Researcher: The target is the death domain of human Ankyrin-2: IEERLAYIADHLGFSWTELARELDFTEEQIHQIRIENPNSLQDQSHALLKYWLERDGKHATDTNLVECLTKINRMDIVHLMETNT

The starting antibody Fv, numbered sequentially along each chain, is: VH: QVQLVQSGAEVKKPGASVKVSCKASGYSPNGGNRNWVRQAPGQGLEWMGWIFLPLGQTDYAQKVQGRVTMTADTSTSTAYMDLRSLRSDDTAVYYCARPPPGHFAGGLAVWGQGTTVTVSS VL: DIVMTQTPLSLSVTPGQPASISCKSSQSLLDSNGYIFLYWYLQKPGQPPQLLIYEASNRFSGVPDRFSGSGSGTDFTLKISRVEAEDVGIYYCMQDFDLRPTFGQGTKVEIK

The two are predicted to dock like this:
Amino acid sequence: IEERLAYIADHLGFSWTELARELDFTEEQIHQIRIENPNSLQDQSHALLKYWLERDGKHATDTNLVECLTKINRMDIVHLMETNT
Amino acid sequence: QVQLVQSGAEVKKPGASVKVSCKASGYSPNGGNRNWVRQAPGQGLEWMGWIFLPLGQTDYAQKVQGRVTMTADTSTSTAYMDLRSLRSDDTAVYYCARPPPGHFAGGLAVWGQGTTVTVSS
Amino acid sequence: DIVMTQTPLSLSVTPGQPASISCKSSQSLLDSNGYIFLYWYLQKPGQPPQLLIYEASNRFSGVPDRFSGSGSGTDFTLKISRVEAEDVGIYYCMQDFDLRPTFGQGTKVEIK
């Protein structure tokens, strides 16, 4: 599961902030993730998904992630999840 | 294993505030949400809220919204619950609790020993 | 908030006899992945609660097999096949479907 999330994080790019809002992270928390991971969008995306798993535990599911990615118009990532799992 | 250790008992007057601490030690001490649950004498369990220590994100039960502030210090893995404008019906044992490490069981598997807060005139 | 309703609120049992506790939720606790966000706790006198059952039917580590949970959706049951003296205390069901835990009122189990 963590391996799949690392793969997804590599493809989010600028969309990681939109995903964060769908996963109920606030603008303050998005800002904190940026500050903590200043080197790349990839590092920020990895940090987001790591925090999501840590915060939500059993509520952090593939189904929930697919729903959120669909809402932010990233079905391309959903299809990548299906071919690389 | 992770363990939760809470601060000692408090006696307060109505209108005062109380701050209870909850320090985690062991495996992944900042992991999961740190929940606060209270129990008035002879009553059931009442969830008050949680804090996610790494980001300071909180969610509070509606009944205590506006009177409670939860904070954390990730460097010591300590969560704090500050309850203001105390009333006699805030007399309770206050527990902190968290899910087990990892994604295995869910639920509140790890509990602190409890902190008795007595509010009396 | 999701309301959890336990019955009975008190139960007096002859040692070695079975006990059954019901818990009903105001909405389904089953998610789209088949996970059931329902838990049972035992609080022995003078102790914090301890987790007995997760996902409605799975015993937590170290919990004797005389404890069993069942149910799905909104109706859940905890059964103790043979009540022992160490089982005395207050039993709570809890849900965390939306990461906002709520507890049933509790069921006090005592030995006659």

Modeller: All structures and binding changes here are computed predictions, not observations.

Researcher: Do heavy Ser28→Asn, light Asn33→Asp and light Leu38→Phe leave affinity intact?

Modeller: Predicted affinity actually rises slightly, making this mutant the parent. Light Asp33 hydrogen-bonds to target Thr61 and Thr63, as the similarly shaped asparagine does. The other two positions make no lasting target contact, though heavy Phe104 now meets target Gly57. No single substitution can take the credit.

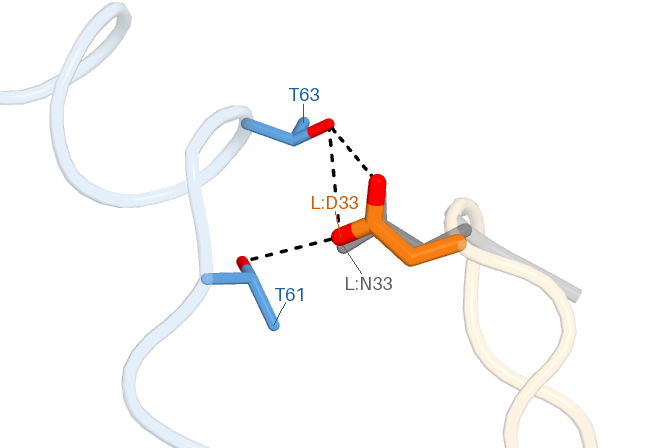
Light Asn33→Asp beside target Thr61 and Thr63, with the old side chain gray, the new one orange and the target's residues blue. Here and below, any dashes link polar atoms that lie close in one sampled model; some don't hold up in repeat predictions, and the text doesn't count them.

Researcher: With heavy Gln57→His and light Leu99→Asn, would the complex be more or less stable?

Modeller: Far less stable, by prediction, so the parent stays. Heavy Gln57 hydrogen-bonds to target Arg55 and the backbone of target Asp24; histidine trades both bonds for one to target Gln29. Light Asn99 keeps leucine's contact with target His59 but loses target Asp56. Either loss could matter.

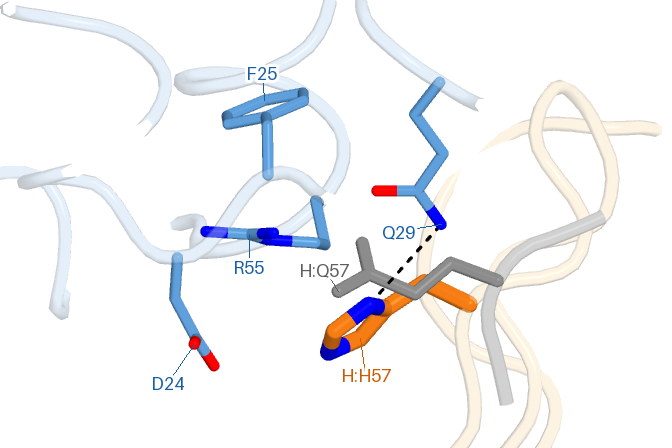
Heavy Gln57→His with target Asp24, Gln29 and Arg55.

Researcher: Does binding survive heavy Leu55→Ile, light Asp33→Asn and light Leu99→Met intact?

Modeller: Yes, predicted binding is about the same, and the parent is kept. Heavy Ile55 still lies against target Phe25, Gln29, Gln32 and Tyr51, though it misses target Ile33. Both light substitutions preserve their contacts, suggesting that these sites accept similar side chains.

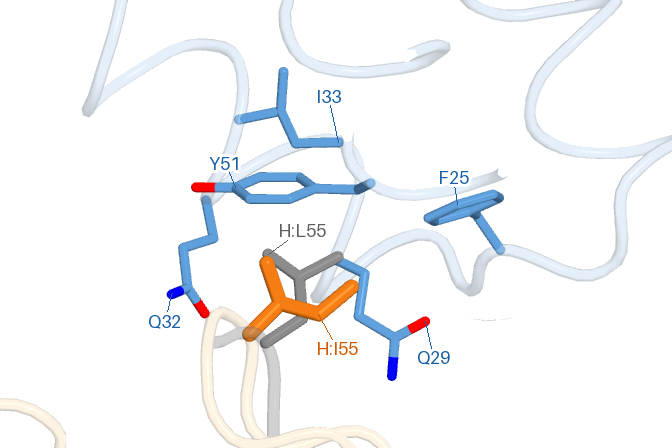
Heavy Leu55→Ile among target Phe25, Gln29, Gln32, Ile33 and Tyr51.

Researcher: What is the expected outcome of light Leu30→Val and light Ile36→Thr?

Modeller: Probably unchanged binding, so neither is carried forward. Both sit in the first light-chain binding loop without steadily touching the target, before or after, which may explain the tolerance.

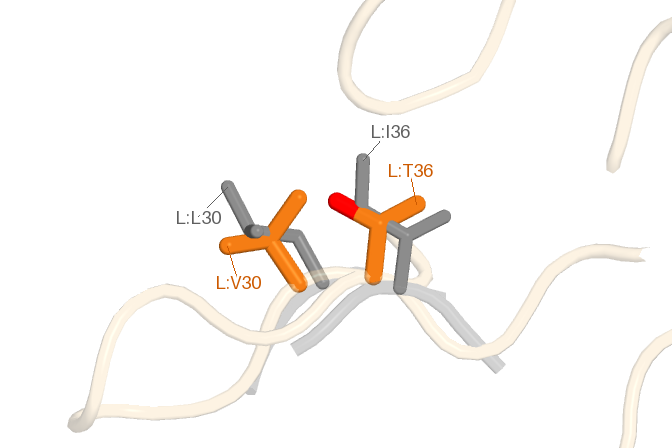
Light Leu30→Val and light Ile36→Thr, with no target residue near enough to draw.

Researcher: Tell me whether the mutant with heavy Gln57→Tyr and light Leu99→Thr gains or loses affinity.

Modeller: It is predicted to lose a great deal, and is dropped. The complex cannot be modelled reliably, so the new contacts are unknown. Tyrosine may be unable to copy glutamine's bridge between target Asp24 and Arg55, and threonine offers less nonpolar surface than leucine to target Asp56 and His59. Again, the two positions' effects cannot be separated.

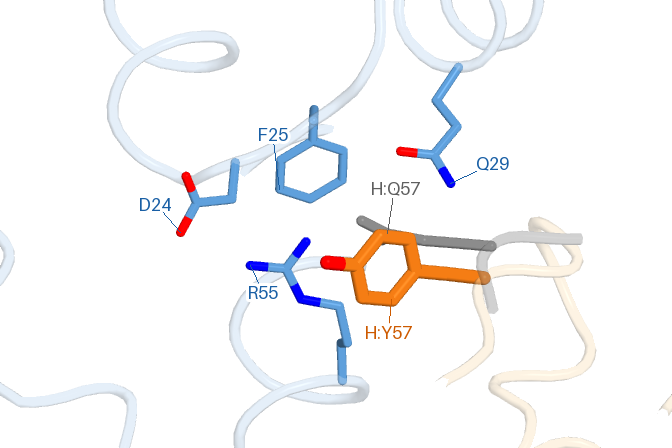
Heavy Gln57→Tyr with target Asp24, Gln29 and Arg55.

Researcher: Do heavy Leu55→Trp, light Asp33→Tyr and light Tyr35→Glu leave affinity intact?

Modeller: No, predicted affinity drops sharply, and the parent stands. There is no dependable structure to explain it. Tryptophan may be too large for leucine's place between target Phe25 and Tyr51, and tyrosine may crowd target Thr61 and Thr63. Light Glu35 also removes a ring that rests on target Lys58.

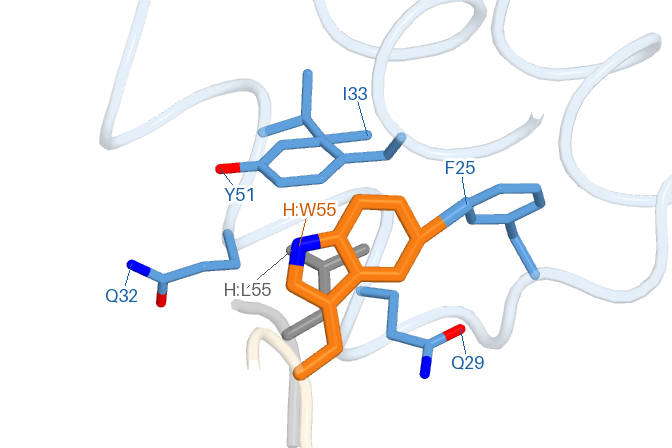
Heavy Leu55→Trp among target Phe25, Gln29, Gln32, Ile33 and Tyr51.

Researcher: Would heavy Arg34→Ile, heavy Ala105→Ile, light Leu30→Val and light Tyr35→Asn make the complex more or less stable?

Modeller: More stable in the prediction, and this becomes the parent. Heavy Ile105 grazes target Lys58, where alanine has no lasting contact, and light Asn35 leans on that lysine as tyrosine does. Heavy Ile34 and light Val30 stay out of the interface, while light Asp33 lets go of target Thr61. These contacts do not explain the gain.

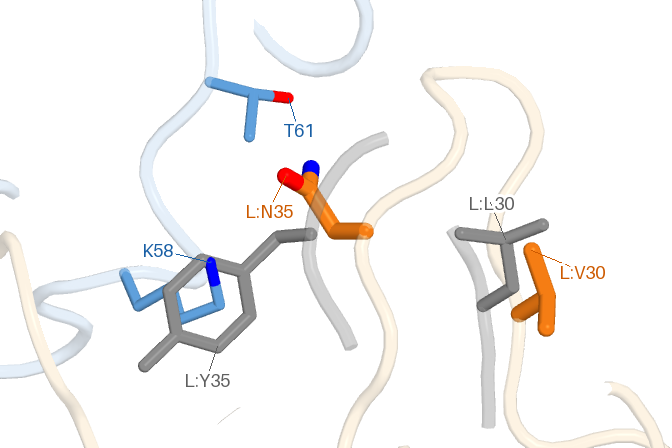
Light Tyr35→Asn and light Leu30→Val with target Lys58 and Thr61.

Researcher: Does binding survive heavy Gly102→Asp and heavy His103→Asp intact?

Modeller: Yes, and it is predicted to improve, so both enter the parent. In the third heavy-chain loop, His103 rests on target Leu53, whereas Asp103 lies against target Gly57 and forms a backbone-to-backbone hydrogen bond with target Lys58. Heavy position 102 has no steady contact either way. The loop may sit better, or its added negative charge may suit the lysine, but neither substitution is isolated.

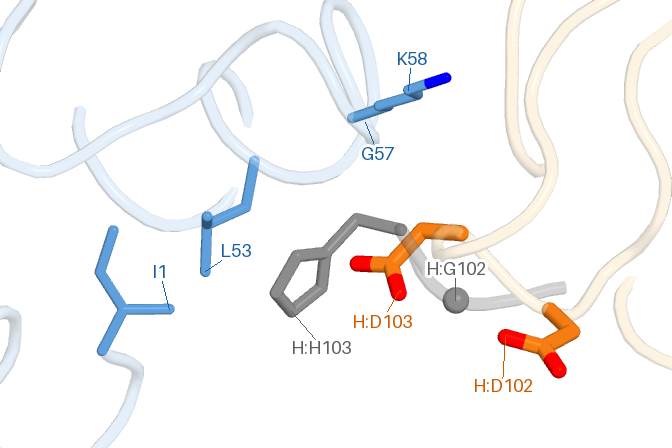
Heavy His103→Asp and heavy Gly102→Asp with target Leu53, Gly57 and Lys58.

Researcher: What is the expected outcome of heavy Ile105→Glu, light Glu55→Gln and light Asp96→Phe?

Modeller: Probably much diminished binding, leaving the parent unchanged. Heavy Glu105 and light Gln55 turn glancing contacts with target Lys58 into closer ones, and light Phe96 keeps its backbone bond to target His59 while adding packing. However, hydrogen bonds disappear from the backbones of heavy Pro54, heavy Leu55 and light Ile36 to target Gln32, Gln29 and Lys58, respectively. The extra packing apparently cannot offset those losses or the rearranged charges.

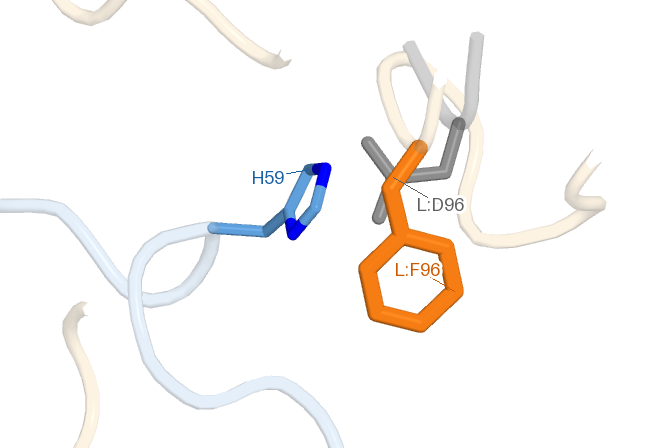
Light Asp96→Phe beside target His59.

Researcher: Tell me whether heavy Asn33→Trp, heavy Phe104→Glu and light Ser32→His raise or lower affinity.

Modeller: They lower predicted affinity greatly and are set aside. The binding arrangement is uncertain. In the parent, heavy Asn33 hydrogen-bonds to the backbone of target Arg55, a close approach that tryptophan might obstruct. Heavy Phe104 and light Ser32 only brush target Lys58 and Thr63, respectively, but their replacements could contribute too.

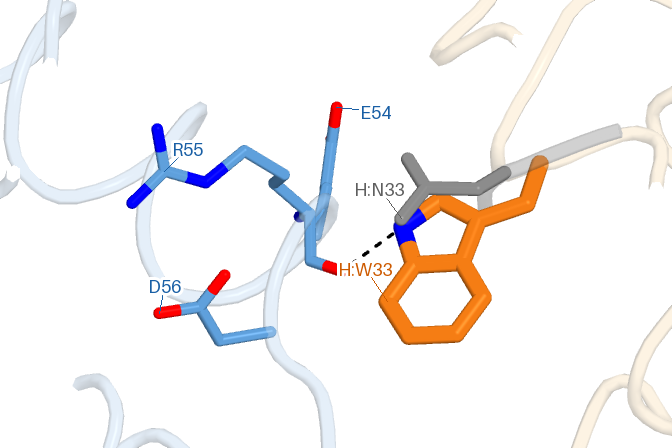
Heavy Asn33→Trp with target Glu54, Arg55 and Asp56.

Researcher: Do heavy Phe52→Tyr, heavy Gly56→Thr, light Asn35→Asp and light Asp96→Gln leave affinity intact?

Modeller: No, computed affinity drops, so the parent remains. Heavy Tyr52 keeps the ring's contacts with target Tyr51, Glu54 and Arg55 and adds a hydrogen bond to that glutamate. Light Gln96 adds packing against target His59, while heavy Thr56 and light Asp35 stay marginal. Yet heavy Pro54 loses target Gln32 and Tyr51, and heavy Leu55 loses its bond to target Gln29. A shift in the second heavy-chain loop may outweigh the additions.

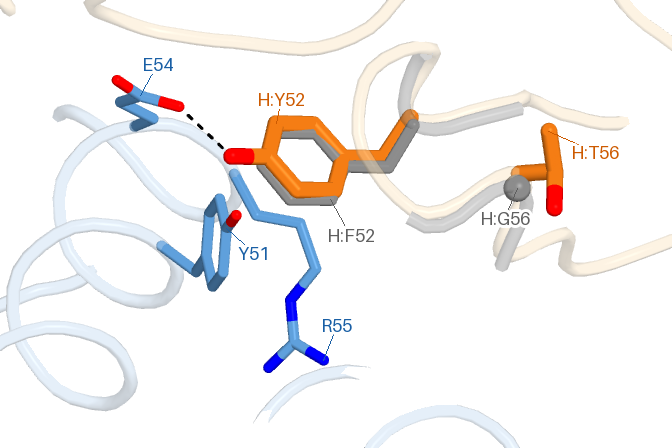
Heavy Phe52→Tyr and heavy Gly56→Thr with target Tyr51, Glu54 and Arg55.

Researcher: With heavy Gly32→His, heavy Trp50→Gln and heavy Gln57→Arg, would the complex be more or less stable?

Modeller: Much less stable, as modelled, and none is kept. With no trustworthy structure, the clues come from the parent, where heavy Trp50 and Gln57 both hold target Arg55. The mutant removes an aromatic face and may put a positive charge beside that arginine. Histidine also adds bulk where heavy Gly32 skims target Glu54.

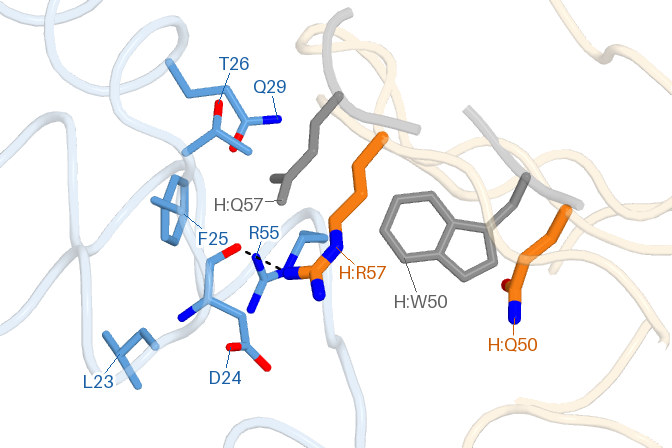
Heavy Gln57→Arg and heavy Trp50→Gln with target Asp24, Gln29 and Arg55.

Researcher: Does binding survive heavy Pro54→Asn, heavy Leu55→His, light Ser32→Asn and light Phe97→Tyr intact?

Modeller: No, predicted binding weakens severely, and the parent is retained. The mutant cannot be placed reliably on the target. Losing proline may loosen the loop, and polar histidine may suit target Phe25, Ile33 and Tyr51 less well than leucine. The light substitutions, at a faint contact with target Thr63 and a backbone bond to target His59, may also count.

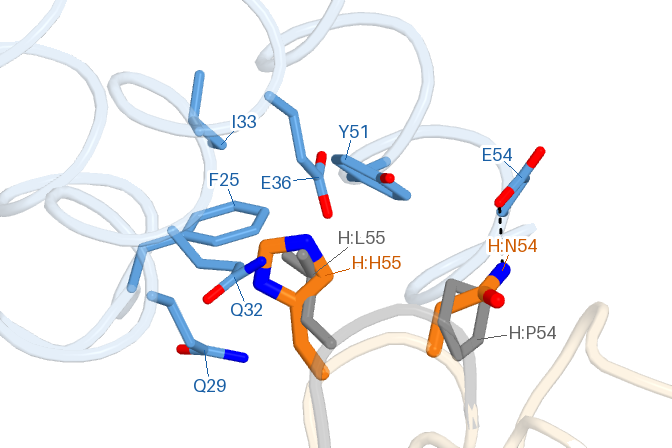
Heavy Leu55→His and heavy Pro54→Asn with target Phe25, Gln32, Ile33 and Tyr51.

Researcher: What is the expected outcome of heavy Pro29→Ala, heavy Leu53→Pro and heavy Asp103→Tyr?

Modeller: Probably unchanged binding, so the parent stays. The first two positions have no lasting target contact in either form. Heavy Tyr103 keeps target Gly57 and gains target Leu53, but lacks the backbone bond to target Lys58. This suggests that neither that bond nor a negative charge at heavy position 103 is essential.

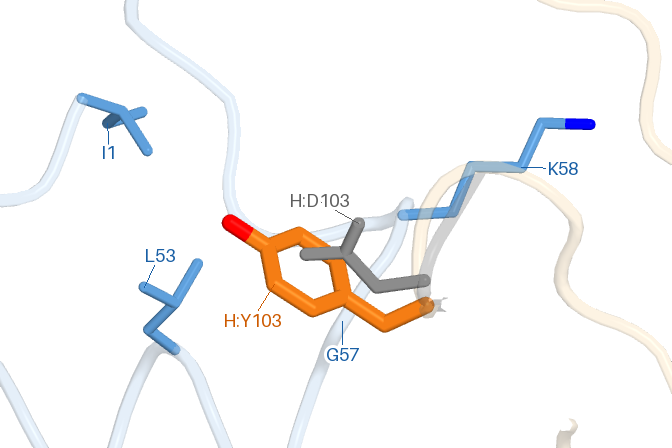
Heavy Asp103→Tyr with target Leu53, Gly57 and Lys58.

Researcher: Which design ranks best overall?

Modeller: The current parent, predicted to bind far better than the start. It carries heavy Ser28→Asn, Arg34→Ile, Gly102→Asp, His103→Asp and Ala105→Ile, with light Leu30→Val, Asn33→Asp, Tyr35→Asn and Leu38→Phe.

Its sequence is: VH: QVQLVQSGAEVKKPGASVKVSCKASGYNPNGGNINWVRQAPGQGLEWMGWIFLPLGQTDYAQKVQGRVTMTADTSTSTAYMDLRSLRSDDTAVYYCARPPPDDFIGGLAVWGQGTTVTVSS VL: DIVMTQTPLSLSVTPGQPASISCKSSQSLVDSDGNIFFYWYLQKPGQPPQLLIYEASNRFSGVPDRFSGSGSGTDFTLKISRVEAEDVGIYYCMQDFDLRPTFGQGTKVEIK

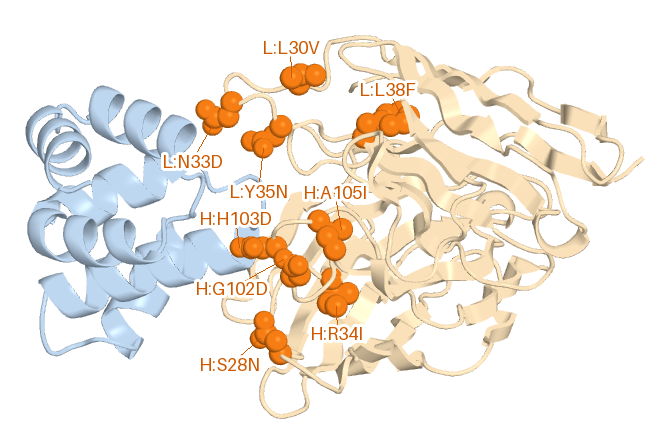
The whole final complex, with the target pale blue, the binder pale orange and side chains that differ from the start as orange spheres.

Researcher: What does this target want from a binder?

Modeller: The predictions favor surrounding target Arg55 with aromatic rings, heavy Trp50 and Phe52, and neutral hydrogen-bonding amides, heavy Asn33 and Gln57. Beside target Tyr51, they favor rigid heavy Pro54 and a medium aliphatic side chain, leucine or isoleucine, at heavy position 55.

Along the target loop from Asp56 to His59, they favor aromatic light Phe37, leucine or methionine at light position 99, and backbone bonds from light Ile36, Asp96 and Phe97. With heavy Asp102 present, aspartate or tyrosine serves at heavy position 103. Aspartate or asparagine at light position 33 reaches target Thr63.

They disfavor mutants that put tryptophan at heavy position 33 or 55, replace heavy Gln57 or light Asp96, or make heavy positions 54 and 55 polar. Each of those substitutions comes with others, so its individual cost remains an inference.